# Editing a minibinder against a Herpetosiphon anti-sigma-factor antagonist

The target is an anti-sigma-factor antagonist from Herpetosiphon, or possibly one domain of it.

Target sequence: MSIASQTKVINIGILTLSDRFDIAALSTFRQAADHILAQTNYLVIDMAAVSFFDSAGMAALVNVLKRVREQAGDIRVVWPIAEAARRIVSLTKFDRVFTSSPSVESALSIW

Starting binder: MRMTVMGEVYELTPADILLIIAMLFKKYSKNPEGMEQIMEGTREFYREGKISEEELELFEIIFEAHRQ

Predicted complex (target, then binder):
């Protein structure tokens, strides 16, 4: 019998968003996303503290999703706690588009 | 901005377009004519420069999610 073993380090980017995720936040968000995606193809977007988002913000999320998938990576989201923001996720059926976890800790534990 | 869906007129703003379009897709999810009118209305907004190409793609994704 012979056995070989190895370990692998995977770098996971974590983007923590808060407050309003709307058109005013896009430049900052894109800059942060570009920086993280230059270093890794595995991303957690934590929106637990996001209180509002609009079509511009949600469209920017989709852009990042497509970029990660084009690089054969994986992306996970933590949806907002605020009920108004969470209702928009439900109405748009975005919970069917993204892989989500209840927390960053949970998202990290399954990679 | 204005959209007519199945004979009703809706007034939308940049602040509420995501909510209202999502609610309209939900309302008409079992009415193919209504669904297509909503999607054509968003295409008109794009042609008129009222939403970005990224927003148009977003609404196409939401449209498909409601059709399934």
């Amino acid at each position: 019998m012979s056995i070989a073993s190895q370990t692998k380090v995977i770098n996971i980017g974590i983007l923590t968003l808060s407050d309003r995720f709307d058109i005013a936040a896009l430049s900052t968000f894109r800059q942060a996303a570009d920086h993280i995606l230059a270093q890794t193809n595995y991303l957690v977007i934590d929106m637990a503290a996001v209180s509002f988002f609009d079509s511009a913000g949600m469209a920017a999320l989709v852009n990042v999703l497509k970029r990660v998938r084009e690089q054969a990576g994986d992306i996970r989201v933590v949806w907002p706690i605020a009920e108004a923001a969470r209702r928009i996720v439900s109405l748009t059926k975005f919970d069917r588009v993204f892989t989500s976890s209840p927390s960053v800790e949970s998202a990290l534990s399954i990679w | 901005m204005r959209m007519t869906v199945m004979g009703e007129v809706y007034e939308l703003t940049p602040a509420d377009i995501l909510l209202i379009i999502a609610m309209l897709f939900k309302k008409y999810s079992k009415n193919p004519e209504g669904m297509e009118q909503i999607m054509e209305g968003t295409r008109e907004f794009y042609r008129e420069g009222k939403i970005s190409e990224e927003e148009l793609e977003l609404f196409e994704i939401i449209f498909e999610a409601h059709r399934q």

All structures and binding effects here are predictions from computer-built interfaces, not measurements.

## Variant 1

Q: Would a variant with p.Leu18Glu, p.Glu55Asn and p.Ile62Val outcompete the starting binder, our first baseline?

A: No, it is predicted to lose badly, and no reliable complex emerges. In the baseline, binder Leu18 nestles among target Phe53, Asp54, Ser55, Met58, Ile88 and Thr92. Binder Glu55 hydrogen-bonds to target Ser55, and binder Ile62 rests on target Thr92 and Phe94. Burying a charge at the largely oily position 18 is probably costly, but any of the edits could contribute.

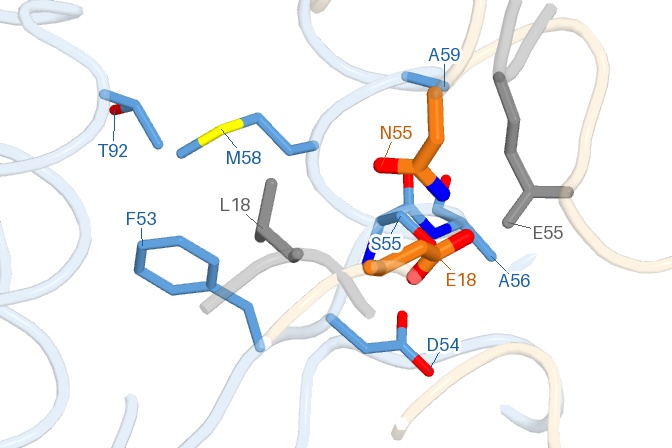
Edits p.Leu18Glu and p.Glu55Asn overlaid on the baseline pose near target Phe53, Ser55 and Met58, with old side chains gray, new ones orange and target residues blue. In every panel, a dashed line is a polar contact in that particular model; the text counts only contacts that most of the models share.

## Variant 2

Q: Any binding penalty from p.Leu19Glu?

A: None; it is a predicted bonus. Leu19, on the binder's first helix, only grazes target Leu91. Glutamate forms a salt bridge with target Arg87 and lies against target Ile88, so the gain likely comes from pairing opposite charges. This variant becomes the baseline.

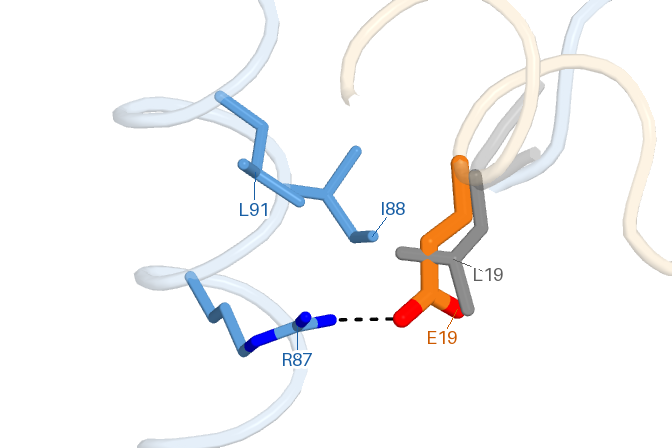
Edit p.Leu19Glu with target Arg87, Ile88 and Leu91.

## Variant 3

Q: Is p.Glu55Ile an upgrade?

A: No, it is a large predicted downgrade, with no dependable placement on the target. Glu55, on the binder's third helix, both touches and hydrogen-bonds to target Ser55. An isoleucine side chain cannot make that bond, which may explain the loss.

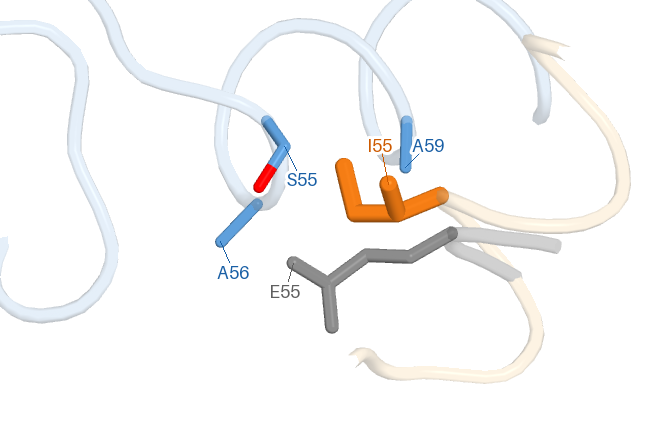
Edit p.Glu55Ile on the baseline pose, near target Ser55, Ala56 and Ala59.

## Variant 4

Q: How does the p.Ala22Gln variant bind compared with the baseline?

A: It is predicted to bind far more weakly, and its position is uncertain. Ala22, on the binder's first helix, sits against target Leu91 and Thr92. A spot that suits a methyl group probably lacks room for a long, polar glutamine.

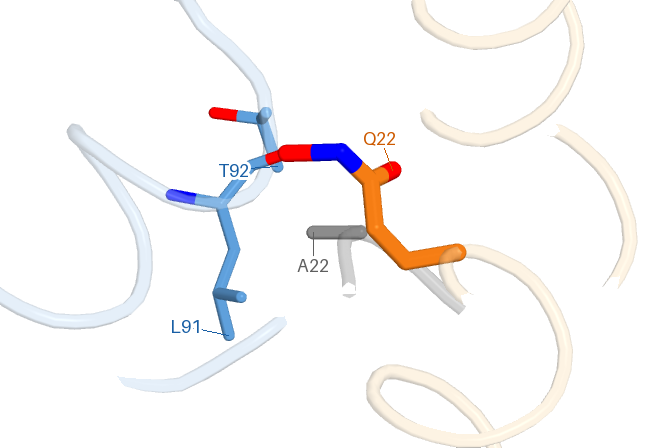
Edit p.Ala22Gln with target Leu91 and Thr92.

## Variant 5

Q: Would a variant with p.Glu54Val, p.Glu57Gln and p.Ile62Leu outcompete the baseline?

A: No, it is expected to lose heavily, with no trustworthy complex. On the baseline's third helix, Glu54 just brushes target Ala59, Glu57 forms a salt bridge with target Lys66, and Ile62 meets target Thr92 and Phe94. Glutamine removes the charge facing the lysine, and leucine reshapes a nonpolar contact, but the effects cannot be separated.

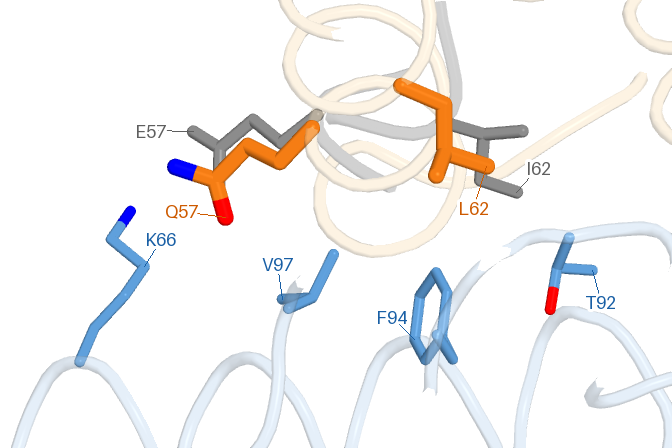
Edits p.Ile62Leu and p.Glu57Gln on the baseline pose, near target Lys66, Thr92 and Phe94.

## Variant 6

Q: Any binding penalty from p.Leu18Tyr, p.Met23Ile and p.Ala65Leu?

A: Yes, a large predicted penalty, and the binder finds no clear seat. In the baseline, binder Met23 only skims target Leu91, and binder Ala65 skims target Thr92, Lys93 and Arg96. Binder Leu18 is much more enclosed, so crowding by tyrosine is a plausible, unproven cause.

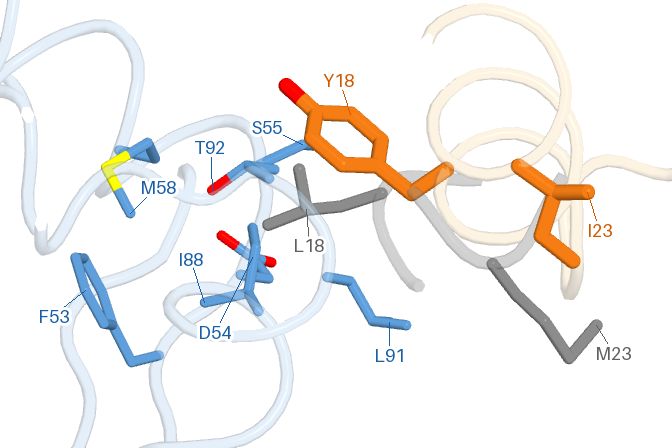
Edits p.Leu18Tyr and p.Met23Ile with target Phe53, Met58, Ile88 and Leu91.

## Variant 7

Q: Are p.Leu12Ala, p.Met23Glu and p.Glu44Arg together an upgrade?

A: Yes, a predicted upgrade. Where binder Met23 hardly reaches target Leu91, Glu23 rests on it and forms a salt bridge with target Arg87. Binder Glu54 also gains a hydrogen bond to target Asn63. Binder positions 12 and 44 have no lasting target contact before or after, making Glu23 the likeliest contributor, though it is not tested alone. All three edits enter the baseline.

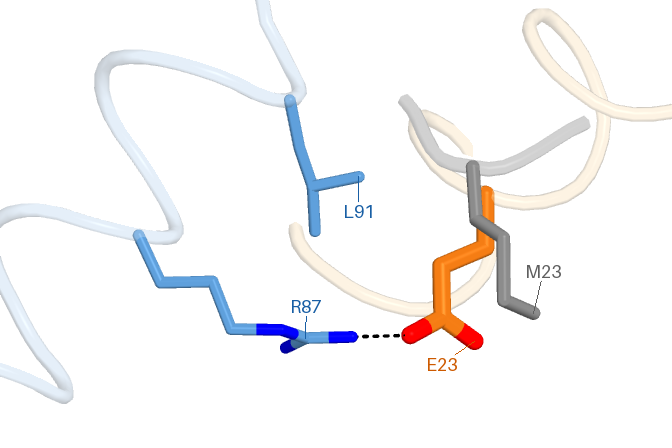
Edit p.Met23Glu with target Arg87 and Leu91.

## Variant 8

Q: How does a variant with p.Glu19Leu, p.Glu57Asp and p.His66Asp bind compared with the baseline?

A: Far more weakly, by prediction, with no settled arrangement. Restoring binder Leu19 removes a partner for target Arg87, and Asp57 shortens the reach toward target Lys66. Binder His66 hydrogen-bonds to the backbone of target Leu91 and touches target Thr92 and Lys93, a role aspartate may not fill. This variant cannot tell those effects apart.

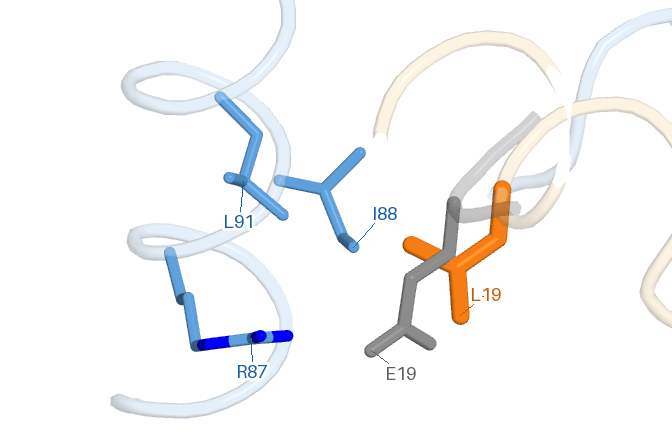
Edit p.Glu19Leu on the baseline pose, near target Arg87, Ile88 and Leu91.

## Variant 9

Q: Would a variant with p.Glu54Lys and p.Phe59Asn outcompete the baseline?

A: No, it is predicted to fall far behind, without a credible complex. Binder Glu54 now pairs with target Arg30 and hydrogen-bonds to target Asn63, so lysine would bring like charges together. Asparagine also removes the ring that binder Phe59 lays against target Ser55. Either change could matter.

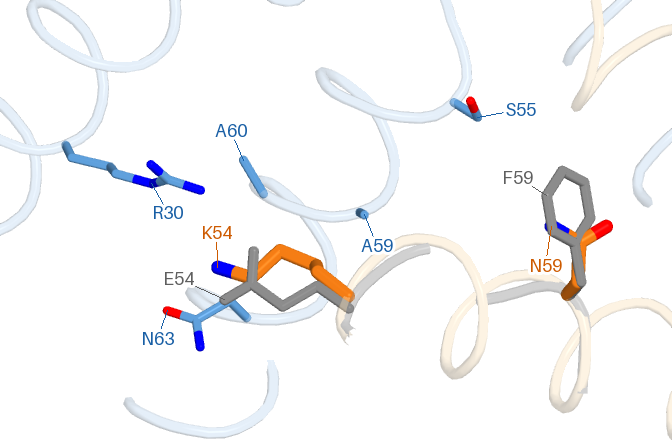
Edits p.Glu54Lys and p.Phe59Asn on the baseline pose, near target Arg30, Ser55 and Asn63.

## Variant 10

Q: Any binding penalty from p.His66Asp alone?

A: Yes, a large predicted penalty, with no reliable placement. Binder His66 can donate a hydrogen bond to the backbone of target Leu91 while resting on target Thr92 and Lys93. Aspartate is shorter and normally cannot donate, so it probably loses both bond and fit. This edit could by itself account for variant 8.

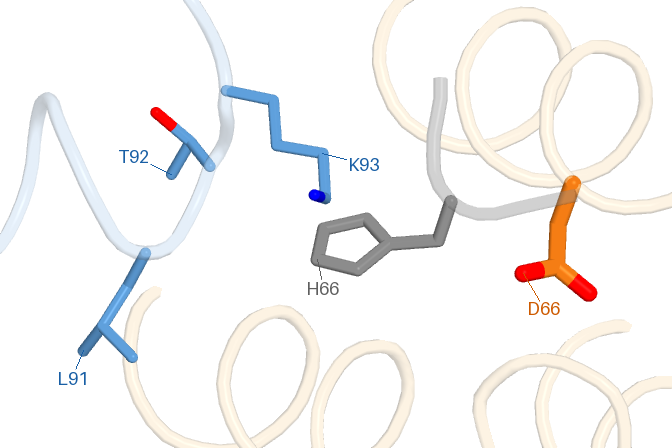
Edit p.His66Asp on the baseline pose, near target Leu91, Thr92 and Lys93.

## Variant 11

Q: Is p.Glu57Lys an upgrade?

A: No, it is a steep predicted downgrade, and the complex is uncertain. Binder Glu57 lies along target Lys66 and forms a salt bridge with it. Reversing the charge likely turns attraction into repulsion.

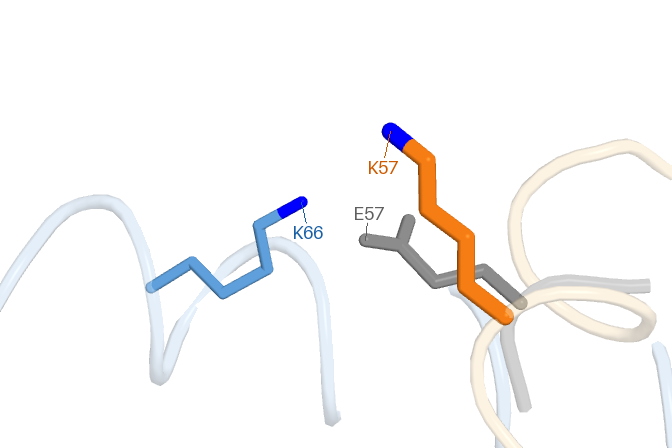
Edit p.Glu57Lys on the baseline pose, near target Lys66.

## Variant 12

Q: How does a variant with p.Ala15Met, p.Leu58Gln and p.Ala65Lys bind compared with the baseline?

A: It is expected to bind much more weakly, with no convincing fit. In the baseline binder, the loop residue Ala15 grazes target Phe52 and Asp54, Leu58 sits among target Ser55, Met58, Ala59 and Phe94, and Ala65 touches target Lys93. A polar glutamine in that greasy patch is suspect, as is a lysine beside a lysine, but neither is isolated.

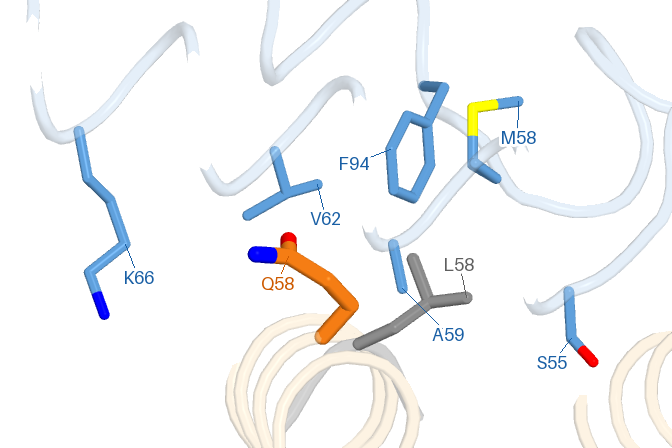
Edit p.Leu58Gln on the baseline pose, near target Met58, Ala59 and Phe94.

## Variant 13

Q: Would a variant with p.Leu18Ile and p.Leu58Ala outcompete the baseline?

A: No, it is predicted to lose by a wide margin. At binder position 18, isoleucine picks up target Met58 but loses target Phe53. At binder position 58, alanine keeps target Met58 and gives up Ser55, Ala59 and Phe94. The hydrogen bond from binder Glu54 to target Asn63 also goes, as does the contact of binder Ala65 with target Lys93. The nonpolar center of the interface seems underfilled.

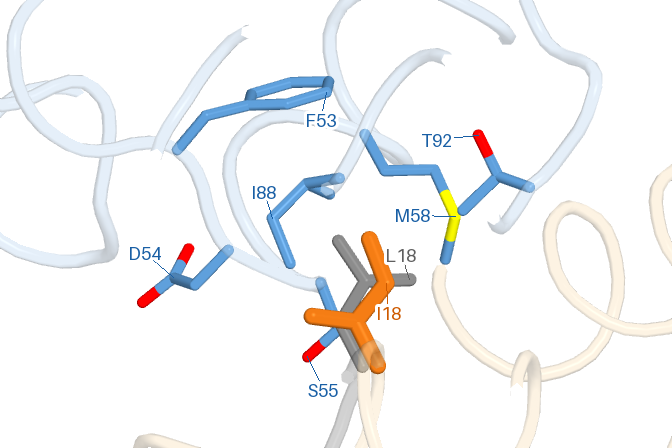
Edit p.Leu18Ile with target Phe53, Met58, Ile88 and Thr92.

## Variant 14

Q: Any binding penalty from p.Leu18Val, p.Glu55Asp and p.Ala65Leu?

A: Yes, a heavy predicted penalty, and no dependable complex. Valine may fall short of target Phe53, which binder Leu18 reaches, and aspartate may be too short for binder Glu55's hydrogen bond to target Ser55. Binder Leu65 adds bulk beside target Lys93. The individual effects are unresolved.

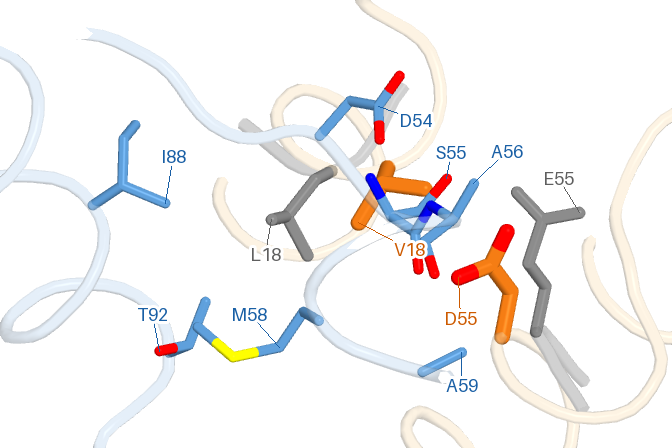
Edits p.Leu18Val and p.Glu55Asp on the baseline pose, near target Ser55, Met58 and Ile88.

## Variant 15

Q: Are p.Glu19Lys, p.Glu55Asp and p.Phe59Trp together an upgrade?

A: No, a large predicted downgrade, with the binder's position in doubt. Lysine replaces the binder's Glu19, a salt-bridge partner of target Arg87, and probably repels the arginine. Binder residues 55 and 59 both touch target Ser55, so shortening one and enlarging the other may also spoil that fit.

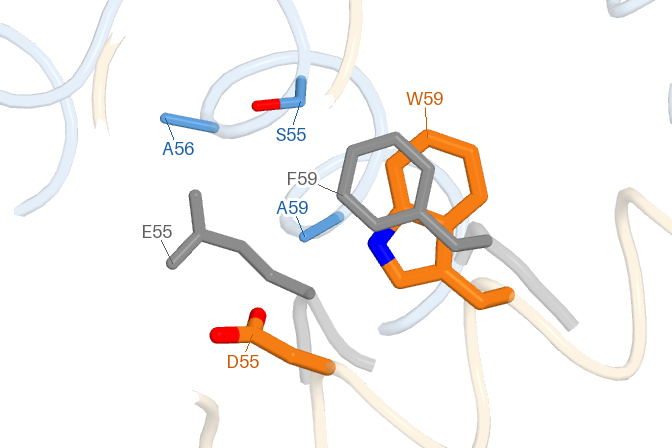
Edits p.Glu55Asp and p.Phe59Trp with target Ser55, Ala56 and Ala59.

## Variant 16

Q: How does the p.Glu40Arg variant bind compared with the baseline?

A: It is predicted to bind about as well. Position 40, on the binder's second helix, makes no steady target contact with either side chain, which likely explains why this charge reversal matters so little. The edit is not kept.

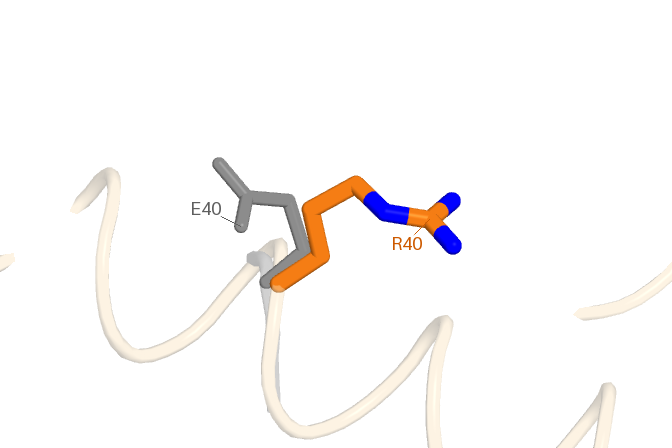
Edit p.Glu40Arg, with no target residue near enough to draw.

## Variant 17

Q: Would a variant with p.Glu54Asp and p.Ala65Leu outcompete the baseline?

A: Yes, it is predicted to. Binder Asp54 keeps the hydrogen bond to target Asn63 but gives up the salt bridge with target Arg30. Binder Leu65 extends alanine's contact with target Lys93 to include Arg96, plausibly lying along the nonpolar stems of those side chains. Binder Leu18 also regains target Met58.

Neither edit can take sole credit, but Leu65 is tolerated here, which points to the other edits in variants 6 and 14. Both edits join the baseline.

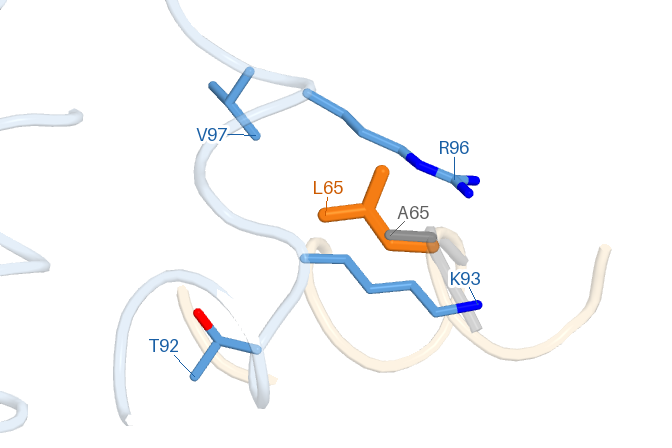
Edit p.Ala65Leu with target Thr92, Lys93, Arg96 and Val97.

## Variant 18

Q: Any binding penalty from p.Leu18Ile alone?

A: Yes, a predicted penalty. Binder Ile18 retains leucine's contacts except target Phe53. Nearby, binder Glu19 gains contact with target Leu91 while binder Lys26 loses it. Leucine and isoleucine are the same size, so shape probably matters. The larger drop in variant 13 suggests that p.Leu58Ala adds a cost of its own, although the baselines differ.

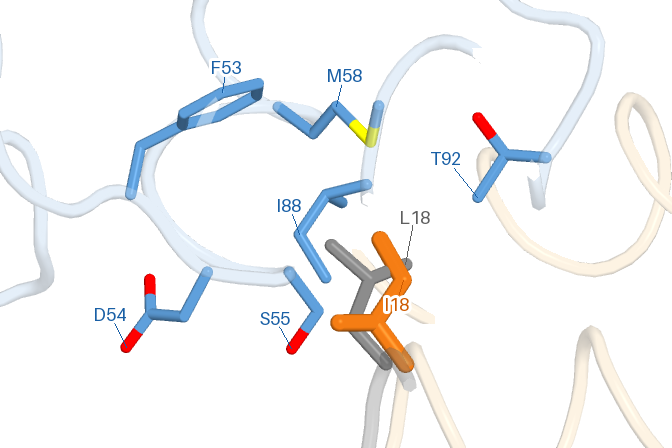
Edit p.Leu18Ile with target Phe53, Asp54, Met58 and Ile88.

## Variant 19

Q: Are p.Lys26Glu, p.Leu65Arg and p.His66Phe together an upgrade?

A: No, a large predicted downgrade. Binder residue 26 loses its contact with target Leu91, though binder Glu19 gains one. Binder Arg65 trades target Arg96 for Val97 and stays beside the like-charged target Lys93. Binder Phe66 keeps only target Lys93, losing Thr92 and the hydrogen bond to the Leu91 backbone. That loss fits variant 10, but all three edits may contribute.

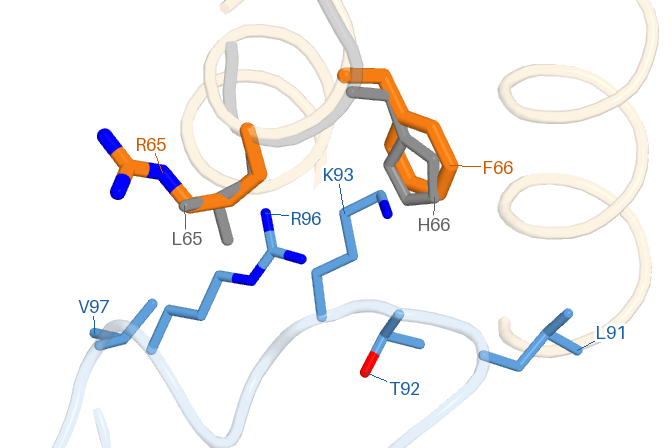
Edits p.Leu65Arg and p.His66Phe with target Leu91, Thr92, Lys93, Arg96 and Val97.

## The resulting design

The best design is variant 17, carrying p.Leu12Ala, p.Leu19Glu, p.Met23Glu, p.Glu44Arg, p.Glu54Asp and p.Ala65Leu. It is predicted to bind far better than the starting binder, with a confidently modelled interface.

Final binder: MRMTVMGEVYEATPADILEIIAELFKKYSKNPEGMEQIMEGTRRFYREGKISEDELELFEIIFELHRQ

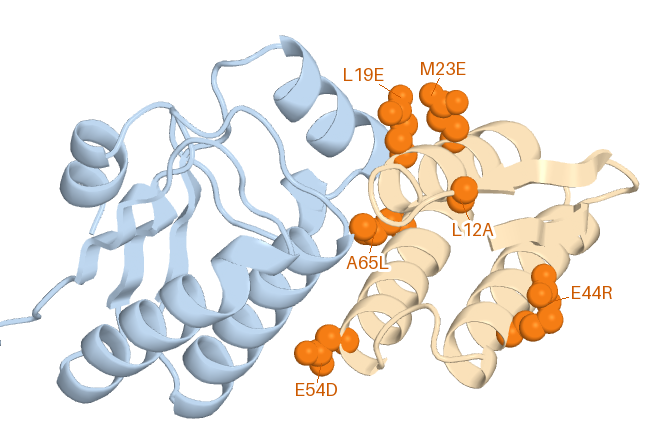
The final complex, with the target pale blue, the binder pale orange and side chains that differ from the start as orange spheres.

## What this target wants

The predictions favor a closely fitted nonpolar center supplied by the binder's first and third helices. Binder Leu18 covers target Phe53, Met58 and Ile88, binder Leu58 covers target Met58, Ala59 and Phe94, and a small Ala22 fits against target Leu91 and Thr92. Binder Phe59, Ile61 and Ile62 add packing, though none is tested alone.

Around that center, they favor acidic binder residues facing the target's positive charges: Glu19 and Glu23 at Arg87, and Glu57 at Lys66. They also favor keeping the hydrogen bonds from binder Glu55 to target Ser55 and from binder His66 to the backbone of target Leu91. Binder Asp54 at target Asn63 and binder Leu65 along target Lys93 and Arg96 are supported as a pair.

The clearest things to avoid in the binder, each predicted to hurt on its own, are isoleucine at 18 or 55, glutamine at 22, lysine at 57 and aspartate at 66. Combined edits also argue, less firmly, against polar or smaller residues at 18 and 58, and against positive charges at 19, 54 and 65.